Researcher: The target is the antitoxin component of a bacterial toxin-antitoxin system, from the HicB family.

Target sequence: MKKMLKIPLLLEPQVEGGWTITSPLIPELITEIDKIEELNTCVNDAVLAVFELYADSGKQLPATIRTENTGSPVLFDSLIMAEV

Starting nanobody, numbered sequentially along the chain: QVQLVESGGGVVQPGRSLRLSCAASGSFFRILQMGWYRQAPGKQRELVASIISRTGRTNYADSVKGRFTISRDNSKNTMYLQMNSLKPEDTAVYYCYARARPISDDPRHSVYGYWGQGTQVTVSS

Predicted structure:
């Protein structure tokens, strides 16, 4: 059963372009993207890798990671690149 | 593929220090993060310390804060763990761990985990 996780991310710009992505709540979460539209795919992949590591180690996600009911409204900030 | 080689383990008395090293090698991979895990007999493997390659940011388990220091030397592919004020509870096999991605045009850029073979640290009382 899939759950919606609300994971805080830190996106740090790289000098050559793109971003390094980490989480202040999940030290083992690390990935990077070249374009902002890659964010969801790359973060999902990185989260699955953390889940595998935690399962092997018996470690649990921090209790501060929020799960959201799929039927309830969720306030969420989006990142887009747009010409304005 | 990424290869990780640990060194610096041994047997020491409580209160003494050890320095672990981990050299990473391989081609066509970019290492994003390195770290140390340990596994004591009868216990599960636990994260001890980690460092983000690009930013240098570090993370430590509560049980080692103030005693252990993770660092990189001037070589970006070598990591150290300085272990001070060692206690019998620190006895474990210490594993180097790295997260790396292939250098490729694939926009997904999957990140893989790699383990060393481990080095024994024994703090005898």
């Amino acid at each position: 059963m899939k759950k919606m996780l609300k994971i805080p991310l830190l996106l740090e710009p790289q000098v050559e372009g793109g971003w390094t992505i980490t989480s202040p709540l999940i030290p083992e979460l690390i990935t990077e993207i070249d374009k902002i539209e890659e964010l969801n795919t790359c973060v999902n992949d990185a989260v699955l890798a953390v889940f595998e590591l935690y399962a092997d180690s018996g470690k649990q996600l921090p209790a501060t990671i929020r799960t959201e009911n799929t039927g309830s409204p969720v306030l969420f900030d989006s990142l887009i690149m747009a010409e304005v | 593929q990424v290869q990780l080689v640990e060194s610096g383990g041994g047997v020491v008395q409580p209160g003494r220090s050890l320095r672990l090293s981990c050299a990473a090698s391989g081609s066509f991979f970019r290492i994003l993060q390195m770290g140390w895990y340990r596994q004591a007999p009868g216990k599960q493997r636990e994260l001890v310390a980690s460092i983000i390659s690009r930013t240098g940011r570090t993370n430590y388990a509560d049980s080692v804060k103030g005693r252990f220091t993770i660092s990189r030397d001037n070589s970006k592919n070598t990591m150290y763990l300085q272990m001070n004020s060692l206690k019998p509870e620190d006895t474990a096999v210490y594993y180097c761990y790295a997260r790396a991605r292939p250098i490729s045009d694939d926009p997904r850029h999957s990140v893989y985990g790699y383990w060393g073979q481990g080095t024994q640290v024994t703090v005898s009382s």

Modeller: Every structure here, and every gain, loss or tie, is a computed estimate rather than a measurement.

Researcher: What does R30K do in the binder's CDR1?

Modeller: Predicted affinity holds steady. Arg30 forms a salt bridge with the target's Glu32, and lysine, also long and positive, keeps it. The starting design remains the baseline.

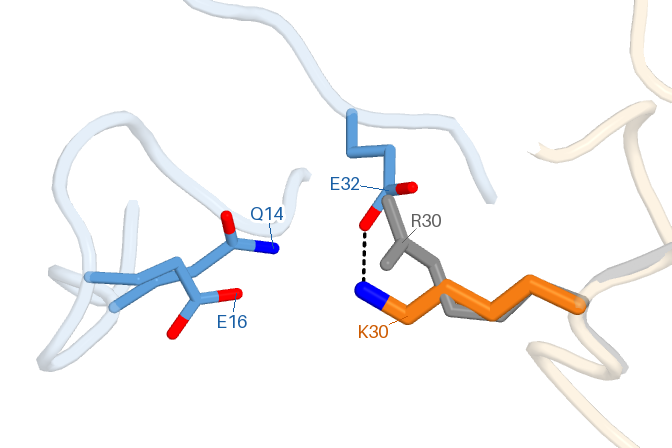
R30K near target Gln14, Glu16 and Glu32, with the old side chain gray, the new one orange and target residues blue. The close-ups each come from a single predicted structure, whose polar contacts are dashed; some don't hold up in repeat predictions, and the text doesn't count them.

Researcher: How about R54G/I103R, in CDR2 and CDR3?

Modeller: The pair comes out behind in the prediction, with no reliable placement on the target. Arg54 lies against the target's Gln14 and pairs with its Glu16, while binder Ile103 has no lasting contact. Losing that charge pair is a plausible cause, though both replacements come together.

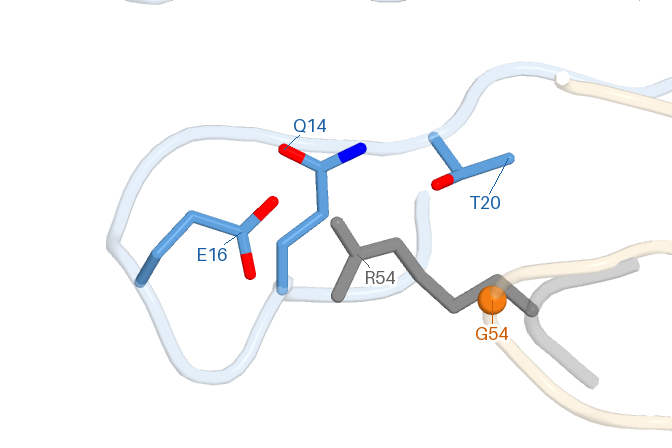
R54G with target Gln14, Glu16 and Thr20.

Researcher: And R99M/I103R, both in CDR3?

Modeller: The prediction is about level, so neither is kept. Methionine gives up Arg99's hydrogen bond to the backbone of target Glu28, still touches Ile30, and reaches Ala49 and Val50 on the target's helix. Nonpolar packing may offset the lost bond. Binder Arg103 finds no consistent partner.

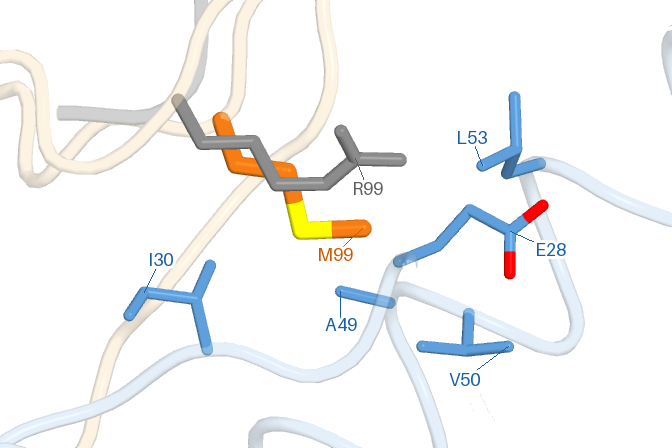
R99M with target Glu28, Ile30, Ala49, Val50 and Leu53.

Researcher: What about P107N in the same loop?

Modeller: It is expected to make little difference. Neither proline nor asparagine keeps in contact with the target there.

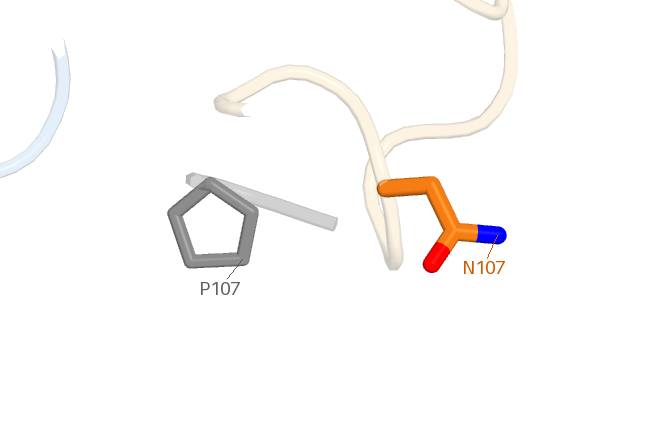
P107N, with the old binder laid onto the new pose and no target residue close enough to draw.

Researcher: What happens with L32N in CDR1?

Modeller: Predicted affinity falls sharply, and the binding pose becomes uncertain. Binder Leu32 rests on the target's Ile30, Thr31 and Glu32, where a loop enters a strand. Polar asparagine probably cannot replace that hydrophobic packing.

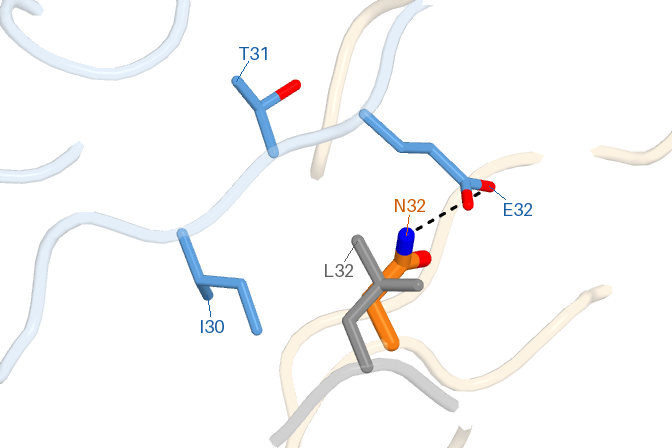
L32N with target Ile30, Thr31 and Glu32.

Researcher: How does R30N fare?

Modeller: It ties with the baseline in the prediction. Asparagine only grazes the target's Glu32, and the binder's framework Tyr37 loses touch with target Leu53. The salt bridge from Arg30 therefore looks dispensable.

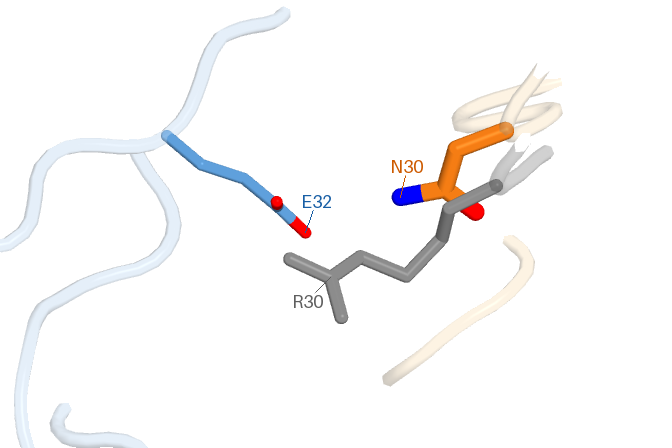
R30N with target Glu32.

Researcher: And L32I/I52K, across CDR1 and CDR2?

Modeller: This design comes out far behind in the prediction, without a dependable pose. Isoleucine branches closer to the backbone than leucine, which could spoil the fit against target Ile30. Lysine brings a charge where binder Ile52 meets target Thr22. Either could be responsible.

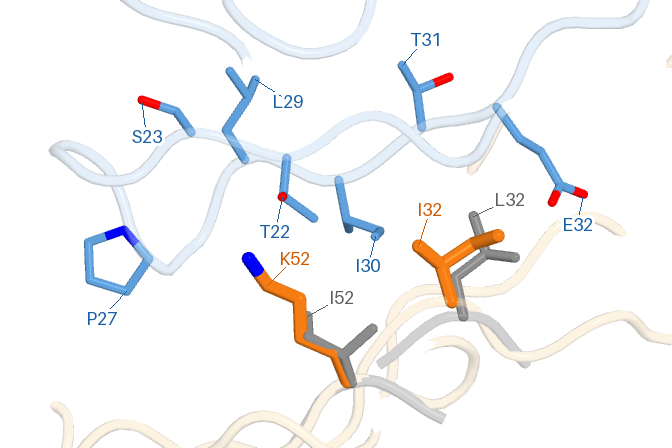
L32I/I52K laid onto the baseline's pose, with target Thr22, Pro27, Ile30, Thr31 and Glu32.

Researcher: What does L32P/N59Q give?

Modeller: It is expected to hurt badly, and no convincing complex emerges. Proline removes the binder's leucine and constrains the CDR1 backbone, while glutamine lengthens CDR2's Asn59, which lies on target Pro27. Their effects cannot be separated.

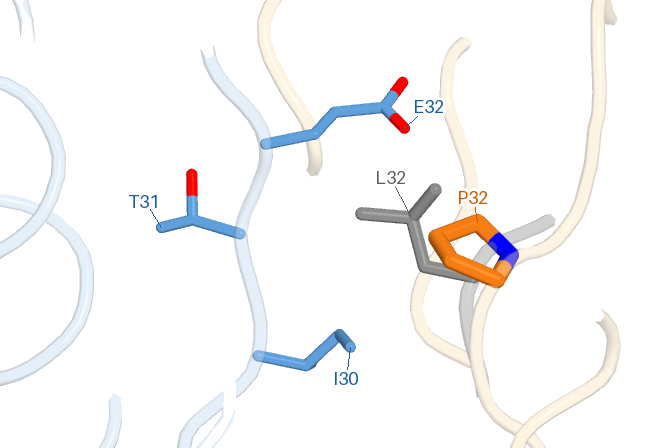
L32P laid onto the baseline's pose, with target Ile30, Thr31 and Glu32.

Researcher: What about I52F alone?

Modeller: Predicted affinity falls steeply, leaving no trustworthy pose. Phenylalanine is hydrophobic like Ile52, so its bulk or shape may be awkward beside the target's Thr22 in this design.

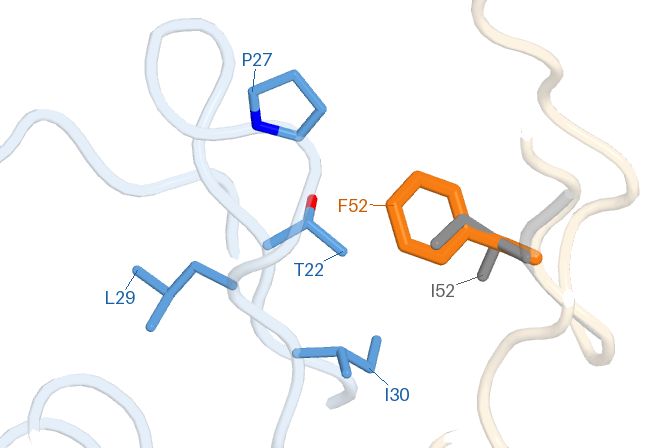
I52F with target Thr22, Pro27, Leu29 and Ile30.

Researcher: And H109Y in CDR3?

Modeller: The prediction hardly moves. His109 only brushes target Thr31, and tyrosine makes no lasting contact. Binder Arg99 also loses its hydrogen bond to target Glu28, at no apparent cost.

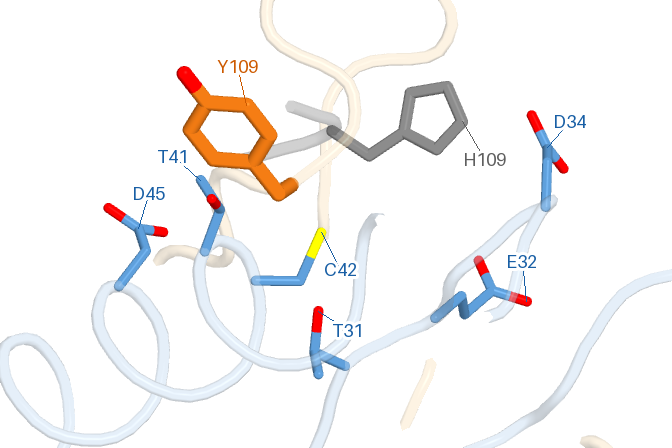
H109Y with target Thr31, Glu32, Asp34, Thr41, Cys42 and Asp45.

Researcher: How does R99M/V111I do in CDR3?

Modeller: Predicted affinity rises, and this design becomes the baseline. Met99 trades arginine's contacts with target Glu28 and Ile30 for Ala49, Val50 and Leu53. Ile111 keeps valine's contact with target Thr31 and extends to Ala46 and Ala49, so both residues cover the helix's nonpolar face. The binder's Trp115 gains a hydrogen bond to target Asp56, and its Gln33 switches from the backbone of target Pro27 to that of Glu28. R99M was neutral alongside I103R, which points toward V111I or the combination, but V111I is not tested alone.

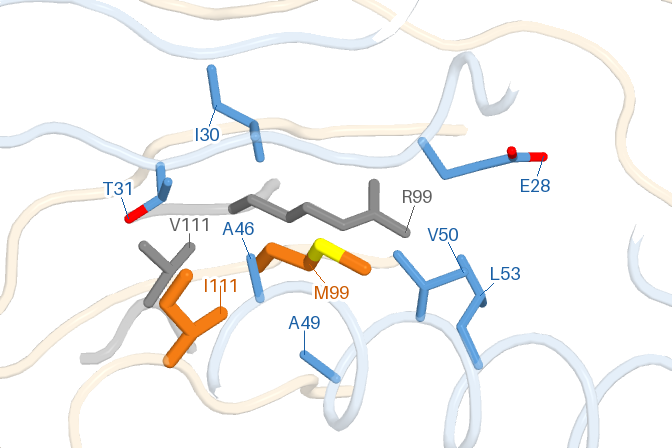
R99M/V111I with target Ile30, Thr31, Ala46, Ala49, Val50 and Leu53.

Researcher: What about Q33K/Y97V, in CDR1 and CDR3?

Modeller: Predicted affinity is essentially unchanged, so the baseline stays. Lys33 bonds to the backbone of target Pro27 instead of Glu28 and touches Ile30. Val97 still meets target Leu53, as tyrosine does. Binder Tyr37 swaps target Leu53 and Ser57 for Glu28 and Lys59, so gains and losses may balance.

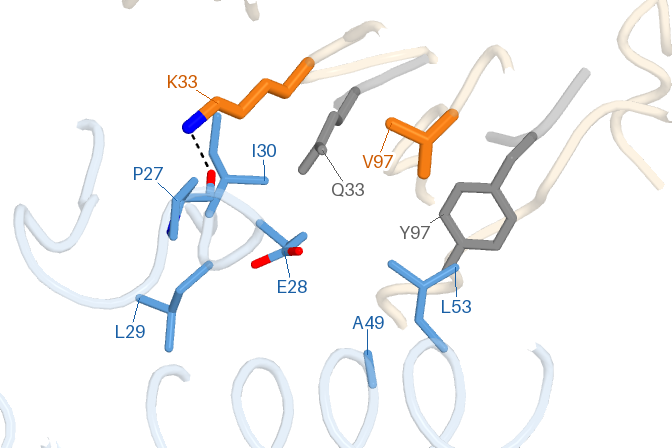
Q33K/Y97V with target Pro27, Glu28, Ile30 and Leu53.

Researcher: And L32R/N59L?

Modeller: The prediction puts it far behind, with no credible pose. Arginine puts a charge where binder Leu32 covers target Ile30, and the nearby target Glu32 apparently offers no rescue. N59L also alters the residue facing target Pro27, but every design that replaces Leu32 has fared this badly.

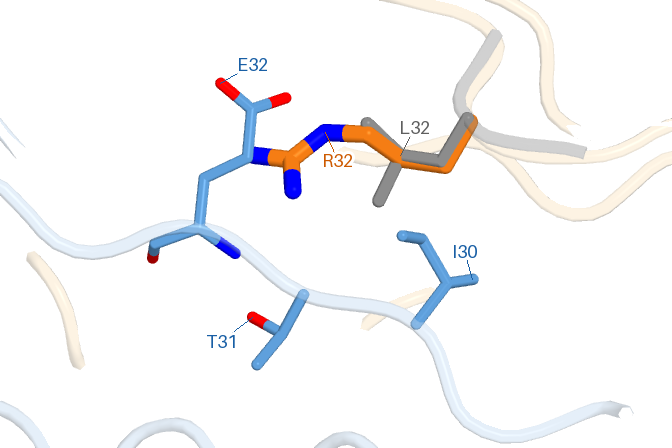
L32R laid onto the baseline's pose, with target Ile30, Thr31 and Glu32.

Researcher: What does G113A do in CDR3?

Modeller: It is expected to help, and it joins the baseline. Glycine has no stable contact, whereas alanine's methyl group reaches the target's Leu53, plausibly filling a small gap. It may also stiffen the loop. Binder Gln33 returns to the backbone of target Pro27, and binder Tyr37 gains a hydrogen bond to target Glu28.

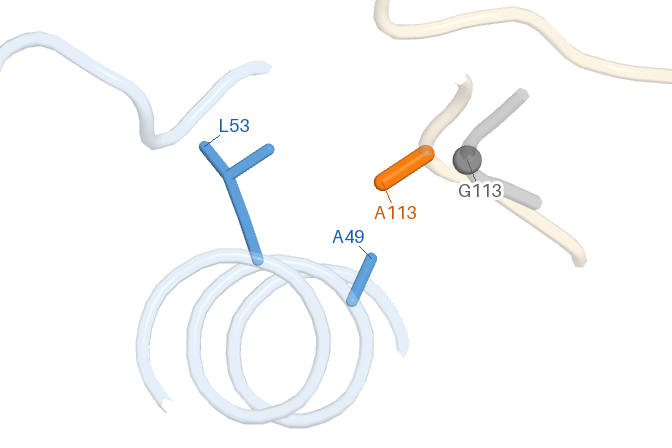
G113A with target Ala49 and Leu53.

Researcher: How about I52F/R54E in CDR2?

Modeller: Predicted affinity falls. This time phenylalanine is accommodated, keeping Ile52's present contact with target Ile30 and adding Thr22, so crowding cannot be the whole story. Glu54 loses arginine's salt bridge to target Glu16 and scarcely reaches Gln14 and Thr20. Like charges may repel, but I52F was also unfavorable alone, so neither takes sole blame.

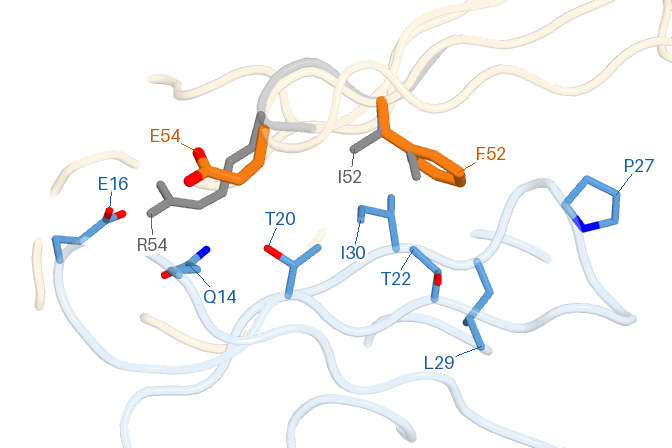
I52F/R54E with target Gln14, Glu16, Thr20, Thr22 and Ile30.

Researcher: And Y97R?

Modeller: It comes out behind in the prediction, and the pose moves. Tyr97 now lies against the target's Glu28 and Leu53, and arginine makes only glancing contact with either. Binder Gln33 and Tyr37 also stop packing against that glutamate. A flexible, charged chain seems a poor substitute for the ring.

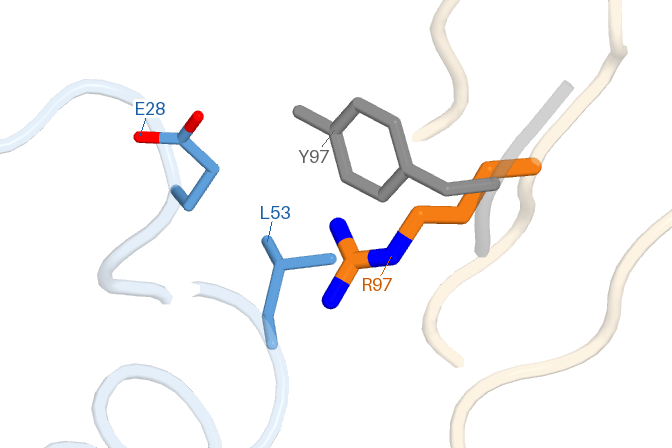
Y97R with target Glu28 and Leu53.

Researcher: What about S110L in CDR3?

Modeller: No real change is predicted, and serine stays. Ser110's backbone hydrogen bond to target Asp45 disappears, as do binder Ile111's bond to the same residue and binder Arg108's salt bridge to target Glu32. The contacts do not explain why this costs so little.

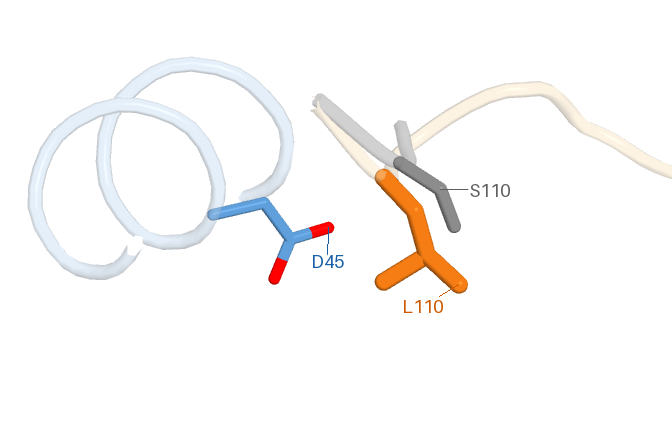
S110L with target Asp45.

Researcher: And Y97L?

Modeller: It is expected to hurt. Leucine keeps the contact with target Leu53 but loses Glu28, while binder Tyr37 and Met99 lose target Leu53 and Val50, respectively. The ring may support its neighbors in this baseline, although valine was tolerated earlier alongside Q33K, before G113A.

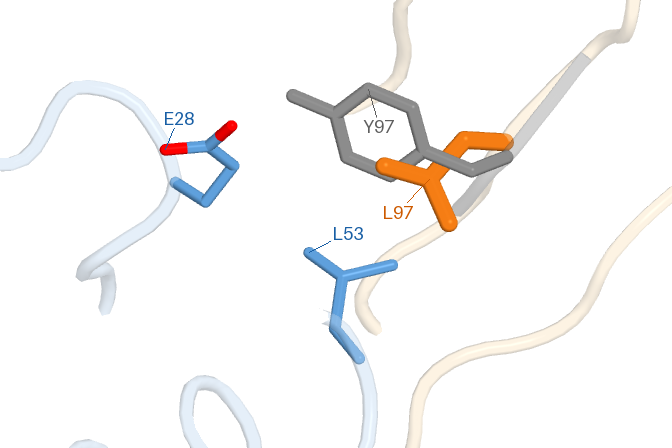
Y97L with target Glu28 and Leu53.

Researcher: Which design is best overall?

Modeller: The one carrying R99M/V111I/G113A. It comes out far ahead of the start in the prediction, with moderate confidence in its modelled interface.

Final sequence: QVQLVESGGGVVQPGRSLRLSCAASGSFFRILQMGWYRQAPGKQRELVASIISRTGRTNYADSVKGRFTISRDNSKNTMYLQMNSLKPEDTAVYYCYAMARPISDDPRHSIYAYWGQGTQVTVSS

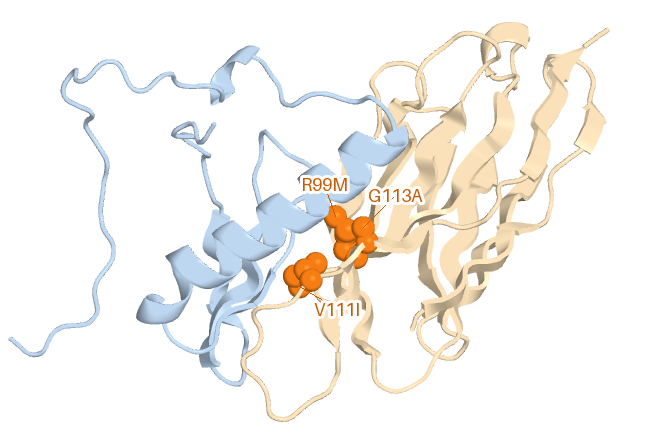
The final complex, with the target pale blue, the binder pale orange and the side chains that differ from the start as orange spheres.

Researcher: So what does this target want from a binder?

Modeller: The predictions favor nonpolar coverage of the target's helix at Ala46, Ala49, Val50 and Leu53. The binder supplies it with Met99, Ile111 and the small Ala113, flanked by aromatic Tyr37, Tyr97 and Trp115. They also favor keeping binder Leu32 and Ile52 against target Ile30, and probably a positive residue at binder position 54 facing target Glu16. Binder positions 30, 107, 109 and 110 tolerate the replacements tried, without gain.

The predictions argue against replacing the binder's Leu32, especially with a polar residue, putting phenylalanine at position 52, or exchanging Tyr97 for arginine or leucine.